The starting design is a 65-residue minibinder whose third helix lies along a hydrophobic sheet of its target, a DUF4292 domain-containing protein from Imperialibacter. However plausible they look, all structures and binding effects here are computed, not measured.

Target: MKNRLLPQAGLIALILFVSCNKKLAYFDFLERNKLDVQEINFDYFSTKTKINYTEGDNKINASANIRIRKDSIIWFSLTPALGIEAARGIITKDSLVVVDRLNKVYFVYTYASLSEKYNFNIDYQLLEAIFLGNPPRNIKENERVVRETDYAMVEQKEGEVTFNNYISTKTSKLEKLSIVDLPTTNTLNITYSDFQVVDEFHIFPFQSLISLVYNKPGTAEAFNTQIEIEHNKAEVEDGKKMKFPFNIPQKYERK

Starting binder: MDDFDDDFDDYDELYNRFMRAASPEWRRFMRRHRARARAGDPDGGPPPAFALILSQFGLVTPEDF

Co-folded model of the target and the binder:
């Protein structure tokens, strides 16, 4: 009994009445609310990645190289067909810039414009955290925690958006992230799996499954999208700076 | 340091090479996007490559594809 559930004090609280036992369970719950979340941290990180997008009959895939300077830069190179790099881009705290090699144009996006388009606060921390399998918002001591046998779920609210972070009790890694826009019920669910050791000290999810529910504004239409992400290589590089080669060729037009 | 080469022998040479190698799904996606771009559609969504990258963050709608 006690080995399969909360600590002995927590199990006893399930059986006992409110007065004294509520105070005991509350103090035990507070001690247990120290959530151990193991985040991947590094100076530089790179992956070789496959992206598979599916919505209805629409299925698109590509290979990508991704390079990250922690808290600073996400660089990407996209190869949708073998041997052809179609795009390169750089994501910083200020903007997202993409060079489209096939159409010889480039695009500049701001977080303000992205946040307006998708109707929630989008920033660099969110993008980096989602990619790495880290909680996208810093977890605070006063946030609601629901503990189960295999996970602890931390609920966070930001305006009308709810983040649910599912932290494994076994590994202390984020295994599932749910982001819900309450007014629309638009939902982003990410399941992280295939956790492997990188560079002796870092644990990284080599697979992510992203499920989107999008309710089209002004209609009753709802769309379900699946994105499968699989990394076949991941490397940490500390001590020698990683390069992020990026240029906009002079003849490319801004769109 | 790997910069893009600026290929001007044929403006569409890389595009045509890509279209010959691409899956049917990628060809449909690229044709739709290029048609929207030539028409000056401000609601045409992100470029195809960036839409797929944004999809890793869940930042896409069905209209982006």
């Amino acid at each position: 009994m006690k080995n399969r559930l909360l600590p002995q004090a927590g199990l006893i609280a399930l059986i006992l009445f409110v007065s004294c036992n509520k105070k005991l369970a509350y103090f035990d719950f507070l001690e247990r609310n120290k959530l151990d979340v193991q985040e991947i941290n590094f100076d530089y990180f790179s992956t070789k990645t496959k992206i598979n997008y599916t919505e209805g009959d629409n299925k698109i895939n590509a290979s990508a190289n991704i390079r990250i300077r922690k808290d600073s830069i996400i660089w990407f190179s996209l190869t949708p067909a073998l041997g052809i790099e179609a795009a390169r881009g750089i994501i910083t705290k200020d903007s997202l810039v993409v060079v489209d090699r096939l159409n010889k144009v480039y695009f500049v996006y701001t977080y303000a414009s992205l946040s307006e388009k998708y109707n929630f606060n989008i920033d660099y921390q969110l993008l980096e955290a989602i990619f790495l399998g880290n909680p996208p918002r810093n977890i605070k001591e006063n946030e609601r925690v629901v503990r189960e046998t295999d996970y602890a779920m931390v609920e966070q609210k930001e305006g009308e958006v709810t983040f649910n972070n599912y932290i494994s009790t076994k590994t202390s890694k984020l295994e599932k992230l749910s982001i819900v826009d309450l007014p629309t019920t638009n939902t982003l669910n990410i399941t992280y799996s295939d956790f492997q050791v990188v560079d002796e000290f870092h644990i990284f999810p080599f697979q992510s499954l992203i499920s989107l529910v999008y309710n089209k504004p002004g209609t009753a239409e709802a769309f379900n999208t699946q994105i499968e992400i699989e990394h076949n290589k991941a490397e940490v590089e500390d001590g020698k700076k990683m390069k992020f080669p990026f240029n906009i060729p002079q003849k490319y037009e801004r769109k | 340091m790997d910069d893009f080469d600026d290929d001007f022998d044929d403006y569409d040479e890389l595009y045509n090479r890509f279209m010959r190698a691409a899956s049917p799904e990628w060809r449909r996606f690229m044709r739709r996007h290029r048609a929207r771009a030539r028409a000056g559609d401000p609601d045409g969504g992100p470029p195809p490559a960036f839409a797929l990258i944004l999809s890793q963050f869940g930042l896409v709608t069905p209209e982006d594809f």

From helix 3, binder Phe50, Leu52, Ile53 and Phe57 reach nonpolar target residues including Ile51, Phe76, Leu78 and Leu127. On helices 1 and 2, binder Leu14, Phe18 and Met30 gather around target Leu102, while binder Trp26 rests against target Ile60 and Pro80. The binder's acidic tail runs past target Tyr118 and Tyr214. Each variant mutates the best binder so far, the incumbent.

## Variant 1: positions 4, 30 and 60

The Phe4Glu+Met30Trp+Val60Leu mutant is predicted to bind less avidly than the incumbent. Binder Trp30 keeps methionine's contact with target Leu102 and adds target Ala86. Position 4 has no steady partner before or after, and position 60 still only grazes the target. These contacts do not explain the loss, and no single mutation can be blamed.

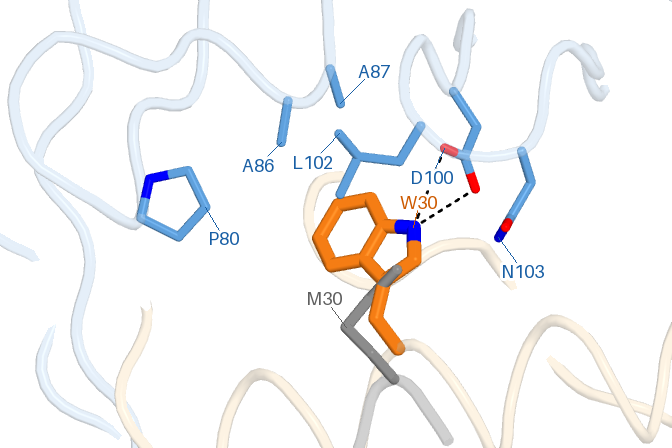
Met30Trp, with the old side chain gray, the new one orange, and target residues including Ala86 and Leu102 blue. In every panel, a dashed line is a polar contact in that particular model; the text counts only contacts that most of the models share.

## Variant 2: positions 11, 18 and 25

Between the incumbent and Tyr11Trp+Phe18Ile+Glu25Arg, the better predicted binder is the incumbent, by far. The variant cannot be placed reliably, so its contacts are unknown. Binder Phe18 had nestled among target Pro80, Ala81, Ile84 and Leu102, binder Glu25 lay against target Lys59, and binder Tyr11 had no steady partner. Losing the ring at 18 is a plausible cause, but charge repulsion at 25 or bulk at 11 could contribute.

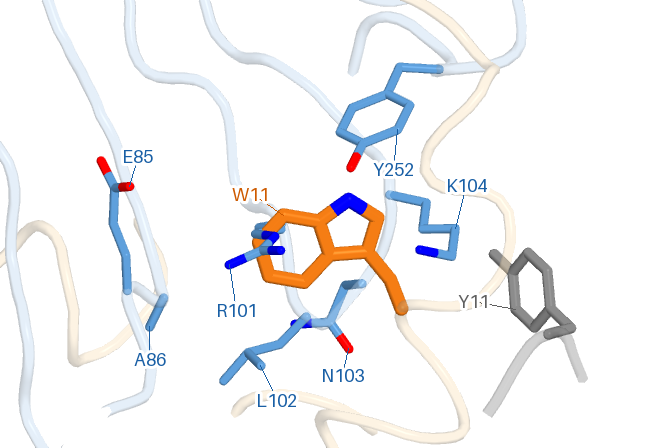
Tyr11Trp, with the variant laid onto the earlier pose, near target Arg101, Leu102 and Lys104.

## Variant 3: position 34

With Arg34Asn present, the binder's hold is expected to stay the same. On helix 2, arginine hydrogen-bonds to target Asn103 and the backbone of target Leu102; the shorter asparagine merely brushes Asn103. Those bonds seem to add little, perhaps because water competes for them. Arginine stays.

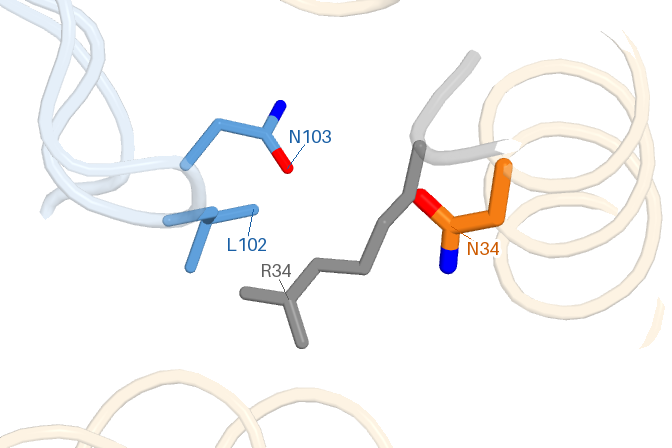
Arg34Asn beside target Leu102 and Asn103.

## Variant 4: position 47

With Pro47Ile, the modelled complex remains about as stable as before. The pose shifts, however. This loop residue leaves target Phe107 for target Leu212 and a backbone hydrogen bond to target Tyr118, while binder Phe50 loses target Phe76 and Leu96. Gains and losses may cancel, and the mutation is not kept.

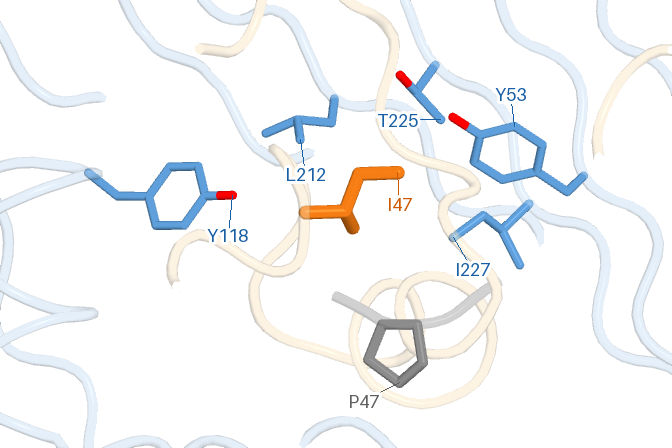
Pro47Ile near target Tyr118 and Leu212, with the old binder laid onto the new pose.

## Variant 5: arginine at 65

If Phe65Arg is applied, predicted binding stays flat. The terminal phenylalanine lies against target Tyr53 and Ile60, whereas arginine finds no lasting partner. Helix 3 also sheds some packing, while binder Arg28 gains a hydrogen bond to the backbone of target Asp57. The ring looks dispensable, but the incumbent stands.

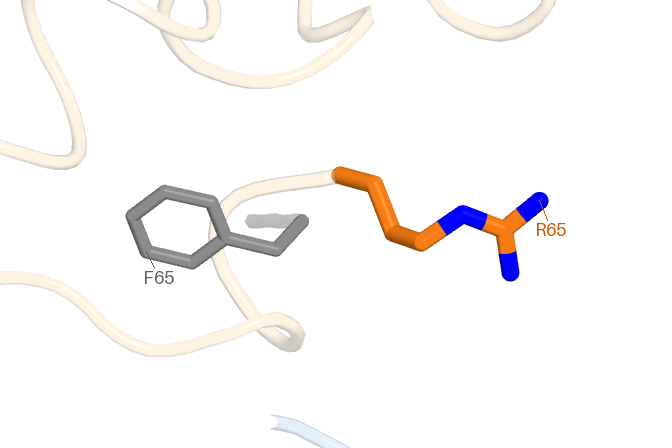
Phe65Arg, with the old binder laid onto the new pose and no target residue near enough to draw.

## Variant 6: glutamate at 65

The Phe65Glu mutant is expected to bind much as the incumbent does. In a shifted pose, glutamate gives up the ring's contacts and only skims target Phe223. Since either charge is tolerated, the terminus probably contributes little. Phenylalanine is retained.

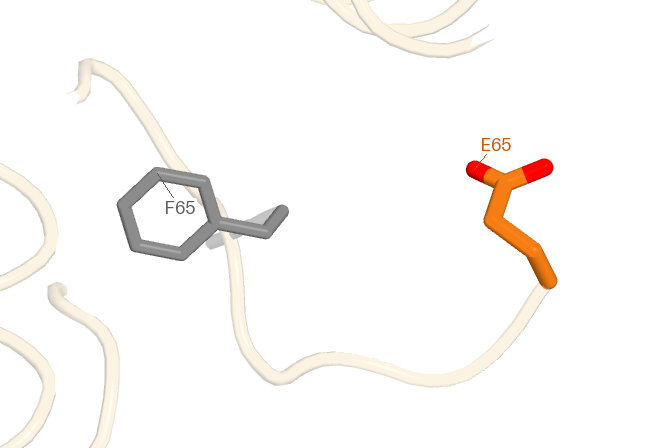
Phe65Glu, with the old binder laid onto the new pose and no target residue within drawing range.

## Variant 7: leucine at 53

Of the incumbent and the Ile53Leu variant, neither is predicted to be the better binder. Isoleucine reaches from helix 3 to target Phe76 and Leu78; leucine keeps only Phe76. Rearranging the same hydrophobic volume apparently matters little, and the change is dropped.

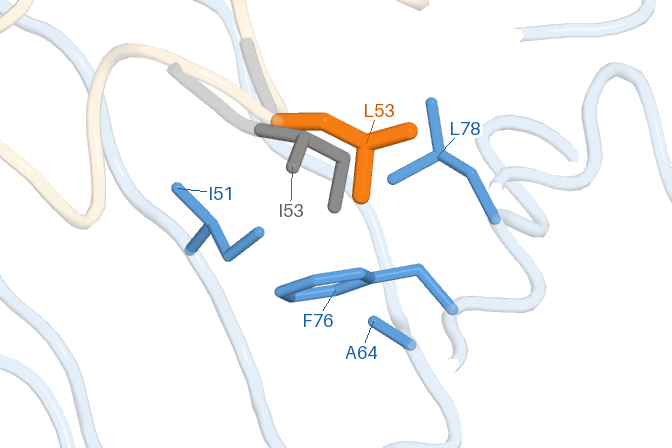
Ile53Leu among target Ile51, Ala64, Phe76 and Leu78.

## Variant 8: position 8

With Phe8Leu in place, the computed grip holds steady. Phenylalanine in the binder's N-terminal loop has no persistent contact, and leucine only brushes target Lys104 and Lys251. That fits a peripheral position, and the incumbent is unchanged.

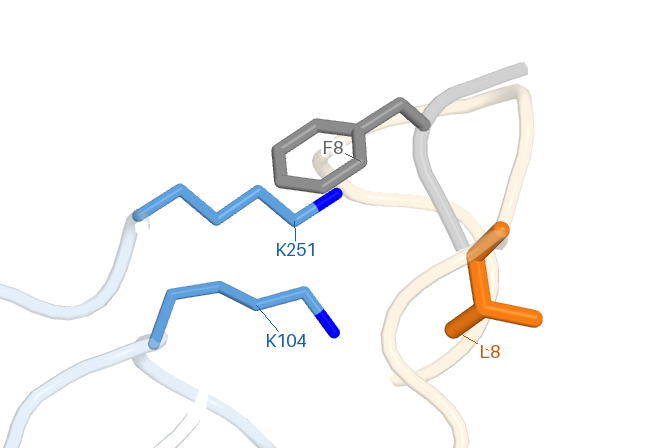
Phe8Leu near target Lys104 and Lys251.

## Variant 9: position 11

Owing to Tyr11Asp, the complex is predicted to strengthen. Tyrosine in this loop has no steady partner, while aspartate comes just within reach of target Lys104. So faint a contact is thin evidence, but attraction between carboxylate and lysine is a reasonable inference, since charges act without close packing. This variant becomes the incumbent.

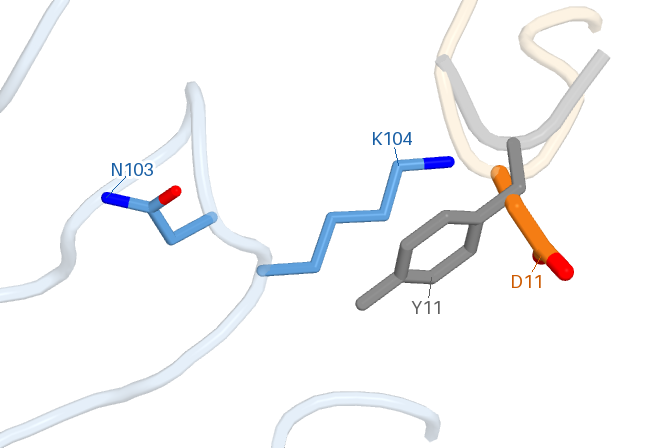
Tyr11Asp beside target Asn103 and Lys104.

## Variant 10: position 63

If Glu63Asp is applied, predicted binding goes down. Glutamate in the binder's tail forms a salt bridge with target Lys216; aspartate makes no steady contact. The charge is identical but the side chain is one methylene shorter, so reach is the likely problem. Glutamate stays.

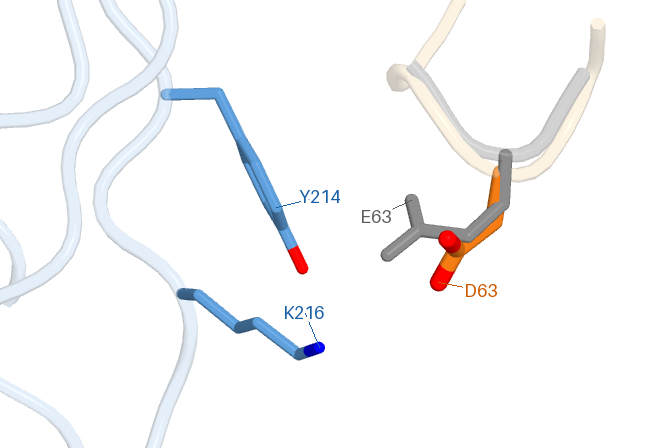
Glu63Asp near target Tyr214 and Lys216.

## Variant 11: position 56

The Gln56Phe mutant is expected to bind less avidly than the incumbent. The ring keeps glutamine's contacts with target Ile51 and Ile229 and adds target Phe131, but binder Phe50 loses target Phe76 and binder Leu59 loses target Phe120. Although the site is hydrophobic, extra bulk may disturb the seating of helix 3. The mutation is discarded.

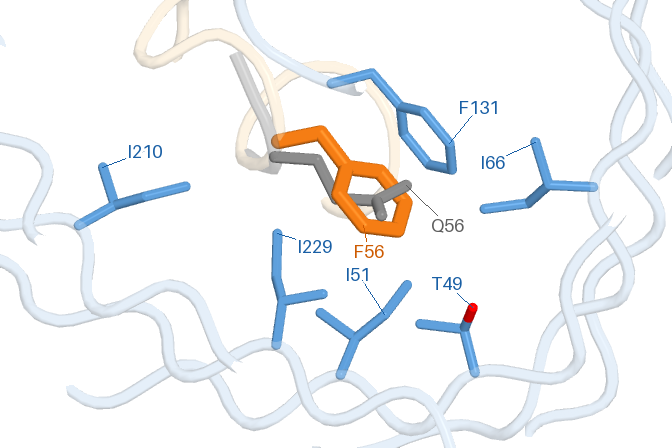
Gln56Phe among target Ile51, Phe131 and Ile229.

## Variant 12: position 46

Between the incumbent and Pro46Ile, the prediction favors neither. Proline, in the loop before helix 3, grazes target Tyr109 and Lys117, and isoleucine grazes only Tyr109. Neither engages the surface closely, which may explain the indifference. Proline remains.

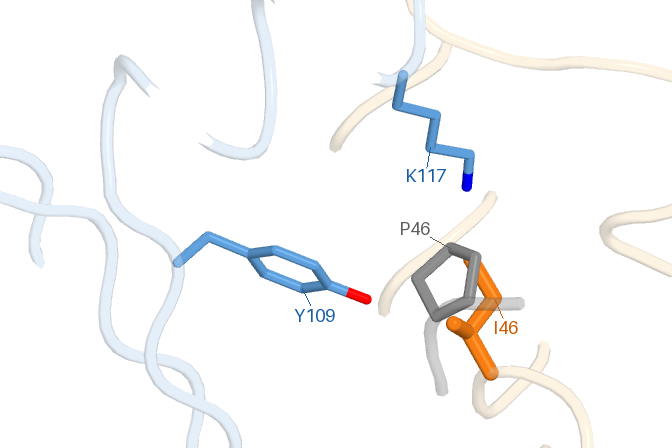
Pro46Ile near target Tyr109 and Lys117.

## Variant 13: phenylalanine at 53

Provided Ile53Phe is present, the binder's hold is predicted to tighten. Where isoleucine meets target Phe76 and Leu78, phenylalanine keeps Phe76 and extends to target Ile66 and Ile91. Given that leucine made no difference, this hollow in the sheet probably rewards a larger, aromatic side chain. The mutation joins Tyr11Asp in the incumbent.

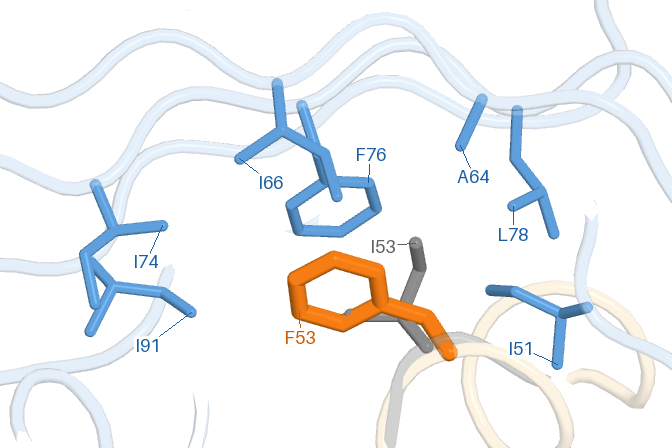
Ile53Phe among target Ile66, Phe76, Leu78 and Ile91.

## Variant 14: positions 29, 37 and 44

Owing to Phe29Ile+Ala37Leu+Gly44Pro, the modelled complex strengthens. Two previously unengaged positions find partners: binder Leu37, on helix 2, leans on target Asn103 and Lys255, and binder Pro44 meets target Phe107. Binder Ile29 keeps target Ile60 but lets go of target Asn58. A wider footprint and a loop stiffened by proline could both help, though the credit cannot be divided. All three are carried forward.

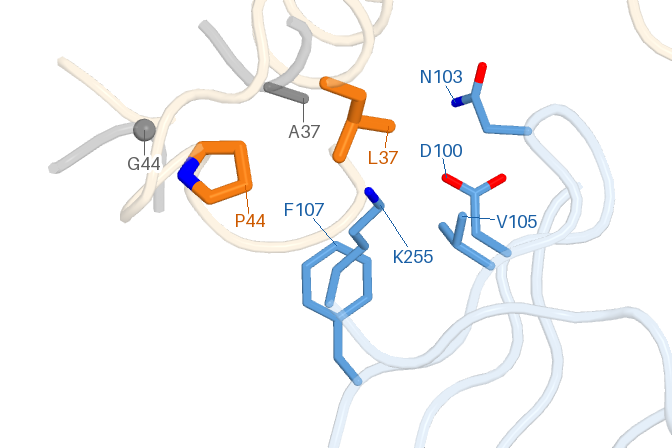
Ala37Leu and Gly44Pro with target Asn103, Phe107 and Lys255.

## Variant 15: positions 49, 56 and 60

If Ala49Pro+Gln56Ala+Val60Ile is applied, computed binding stays level. Binder Pro49 adds target Pro80, and binder Ala56 adds target Ile51. Binder Ile60 settles against target Leu212, Thr225 and Ile227, but the backbone hydrogen bonds from binder positions 59 and 60 to target Tyr118 disappear. New packing may simply offset lost bonds, and the incumbent stands.

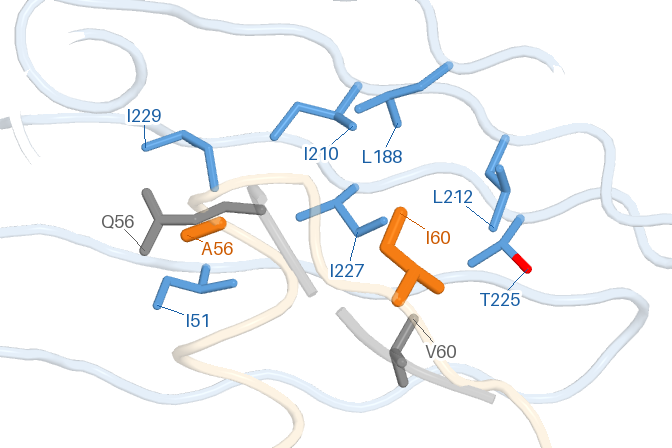
Val60Ile and Gln56Ala with target Ile51, Leu212, Ile227 and Ile229.

## Variant 16: positions 17, 37 and 56

The Arg17Val+Leu37Lys+Gln56Leu mutant is predicted to bind less avidly than the incumbent. Position 17 stays marginal. Binder Lys37 loses leucine's packing against target Asn103 and Lys255, and may be repelled by the latter. Binder Leu56 adds target Ile51 but could fit awkwardly, as phenylalanine seemed to. The causes cannot be separated, and none of the mutations is kept.

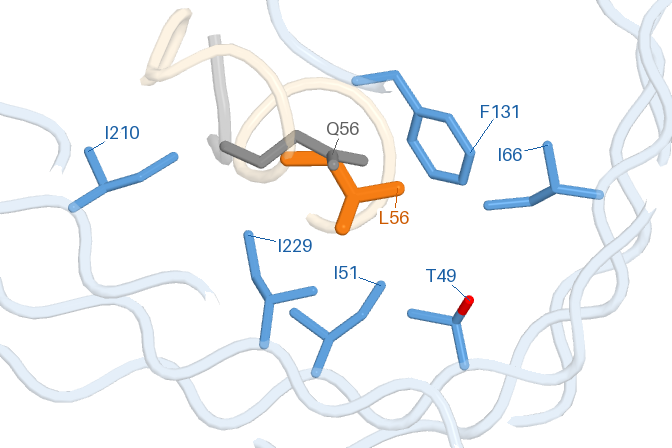
Gln56Leu among target Ile51, Phe131 and Ile229.

## Variant 17: positions 11, 23 and 49

Of the incumbent and Asp11Tyr+Ser23Asn+Ala49Phe, the better predicted binder is the incumbent. There, binder Asp11 now makes a salt bridge and a backbone hydrogen bond with target Lys104, which tyrosine replaces with simple packing. Binder Asn23 gains a hydrogen bond to the backbone of target Lys59, and binder Phe49 trades target Leu78 for target Pro80, Ala86, Ala87 and Leu102. Losing the charge pair would agree with variant 9, though crowding at 49 is also possible. The set is dropped.

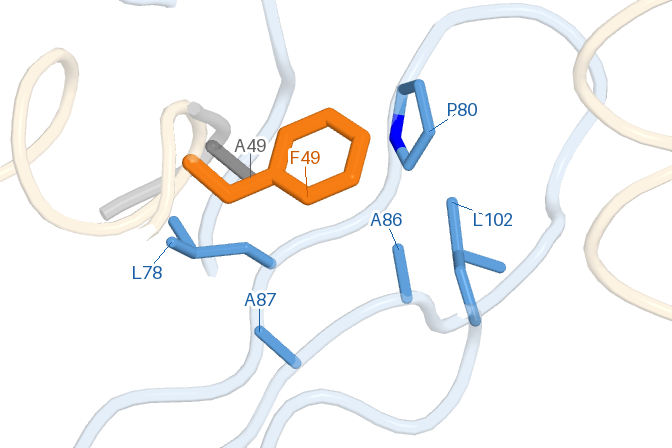
Ala49Phe among target Leu78, Pro80, Ala86, Ala87 and Leu102.

## Variant 18: position 50

With Phe50Val present, the binder's hold is expected to remain about the same. Valine keeps target Phe76 and Val98, loses target Leu96 and Tyr109, and picks up target Leu78. Binder Pro46 now covers target Tyr109, which may compensate for the missing ring. The incumbent is retained.

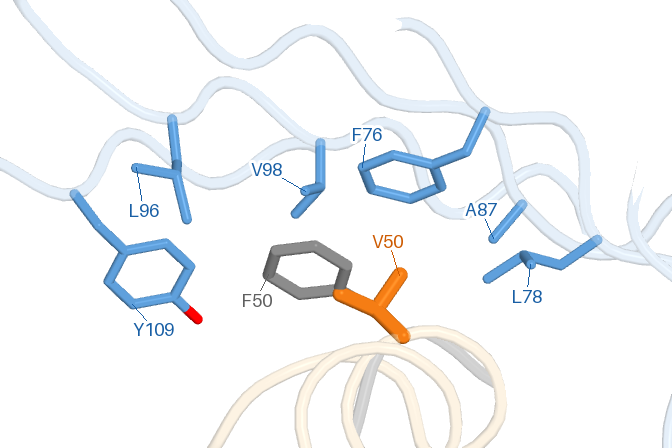
Phe50Val among target Phe76, Leu78, Val98 and Tyr109.

## What this target wants

The best design is variant 14, carrying Tyr11Asp+Phe29Ile+Ala37Leu+Gly44Pro+Ile53Phe. It is predicted to bind far better than the start, with a confidently modelled interface.

Final binder: MDDFDDDFDDDDELYNRFMRAASPEWRRIMRRHRARLRAGDPDPGPPPAFALFLSQFGLVTPEDF

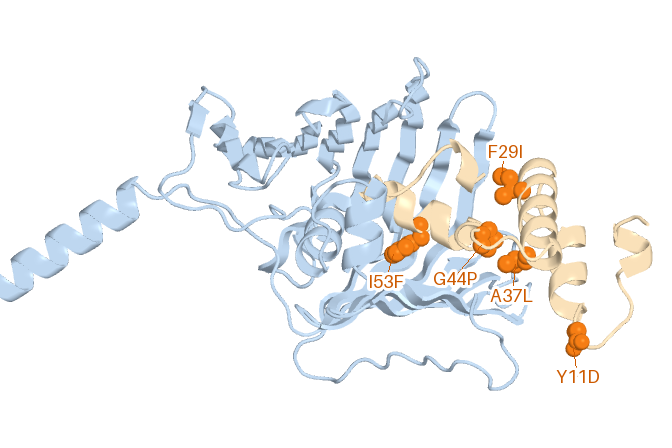
The final complex, with the target pale blue, the binder pale orange, and side chains that differ from the start as orange spheres.

The predictions favor a hydrophobic face on helix 3, made of binder positions 50, 52, 53 and 57, with size matched to each site. Phenylalanine does best of the residues tried at 53, against target Ile66 and Phe76, while valine suffices at 50. At 56, glutamine serves and alanine is tolerated in combination, but larger hydrophobic residues look best avoided.

Around that core, the favored design keeps binder Phe18 and Trp26 against the target's Pro80 loop, although neither is tested alone. It also sets nonpolar binder Leu37 and Pro44 against target Asn103 and Phe107 respectively, a benefit seen only together with binder Ile29.

At the rim, the predictions favor acids that can reach target lysines: binder Asp11 for target Lys104, and binder Glu63 for target Lys216. Tyrosine at 11 and the shorter acid at 63 are to be avoided. The substitutions tried at binder positions 8, 34, 46, 47 and 65 leave predicted binding about the same, making these the likeliest places to tolerate change.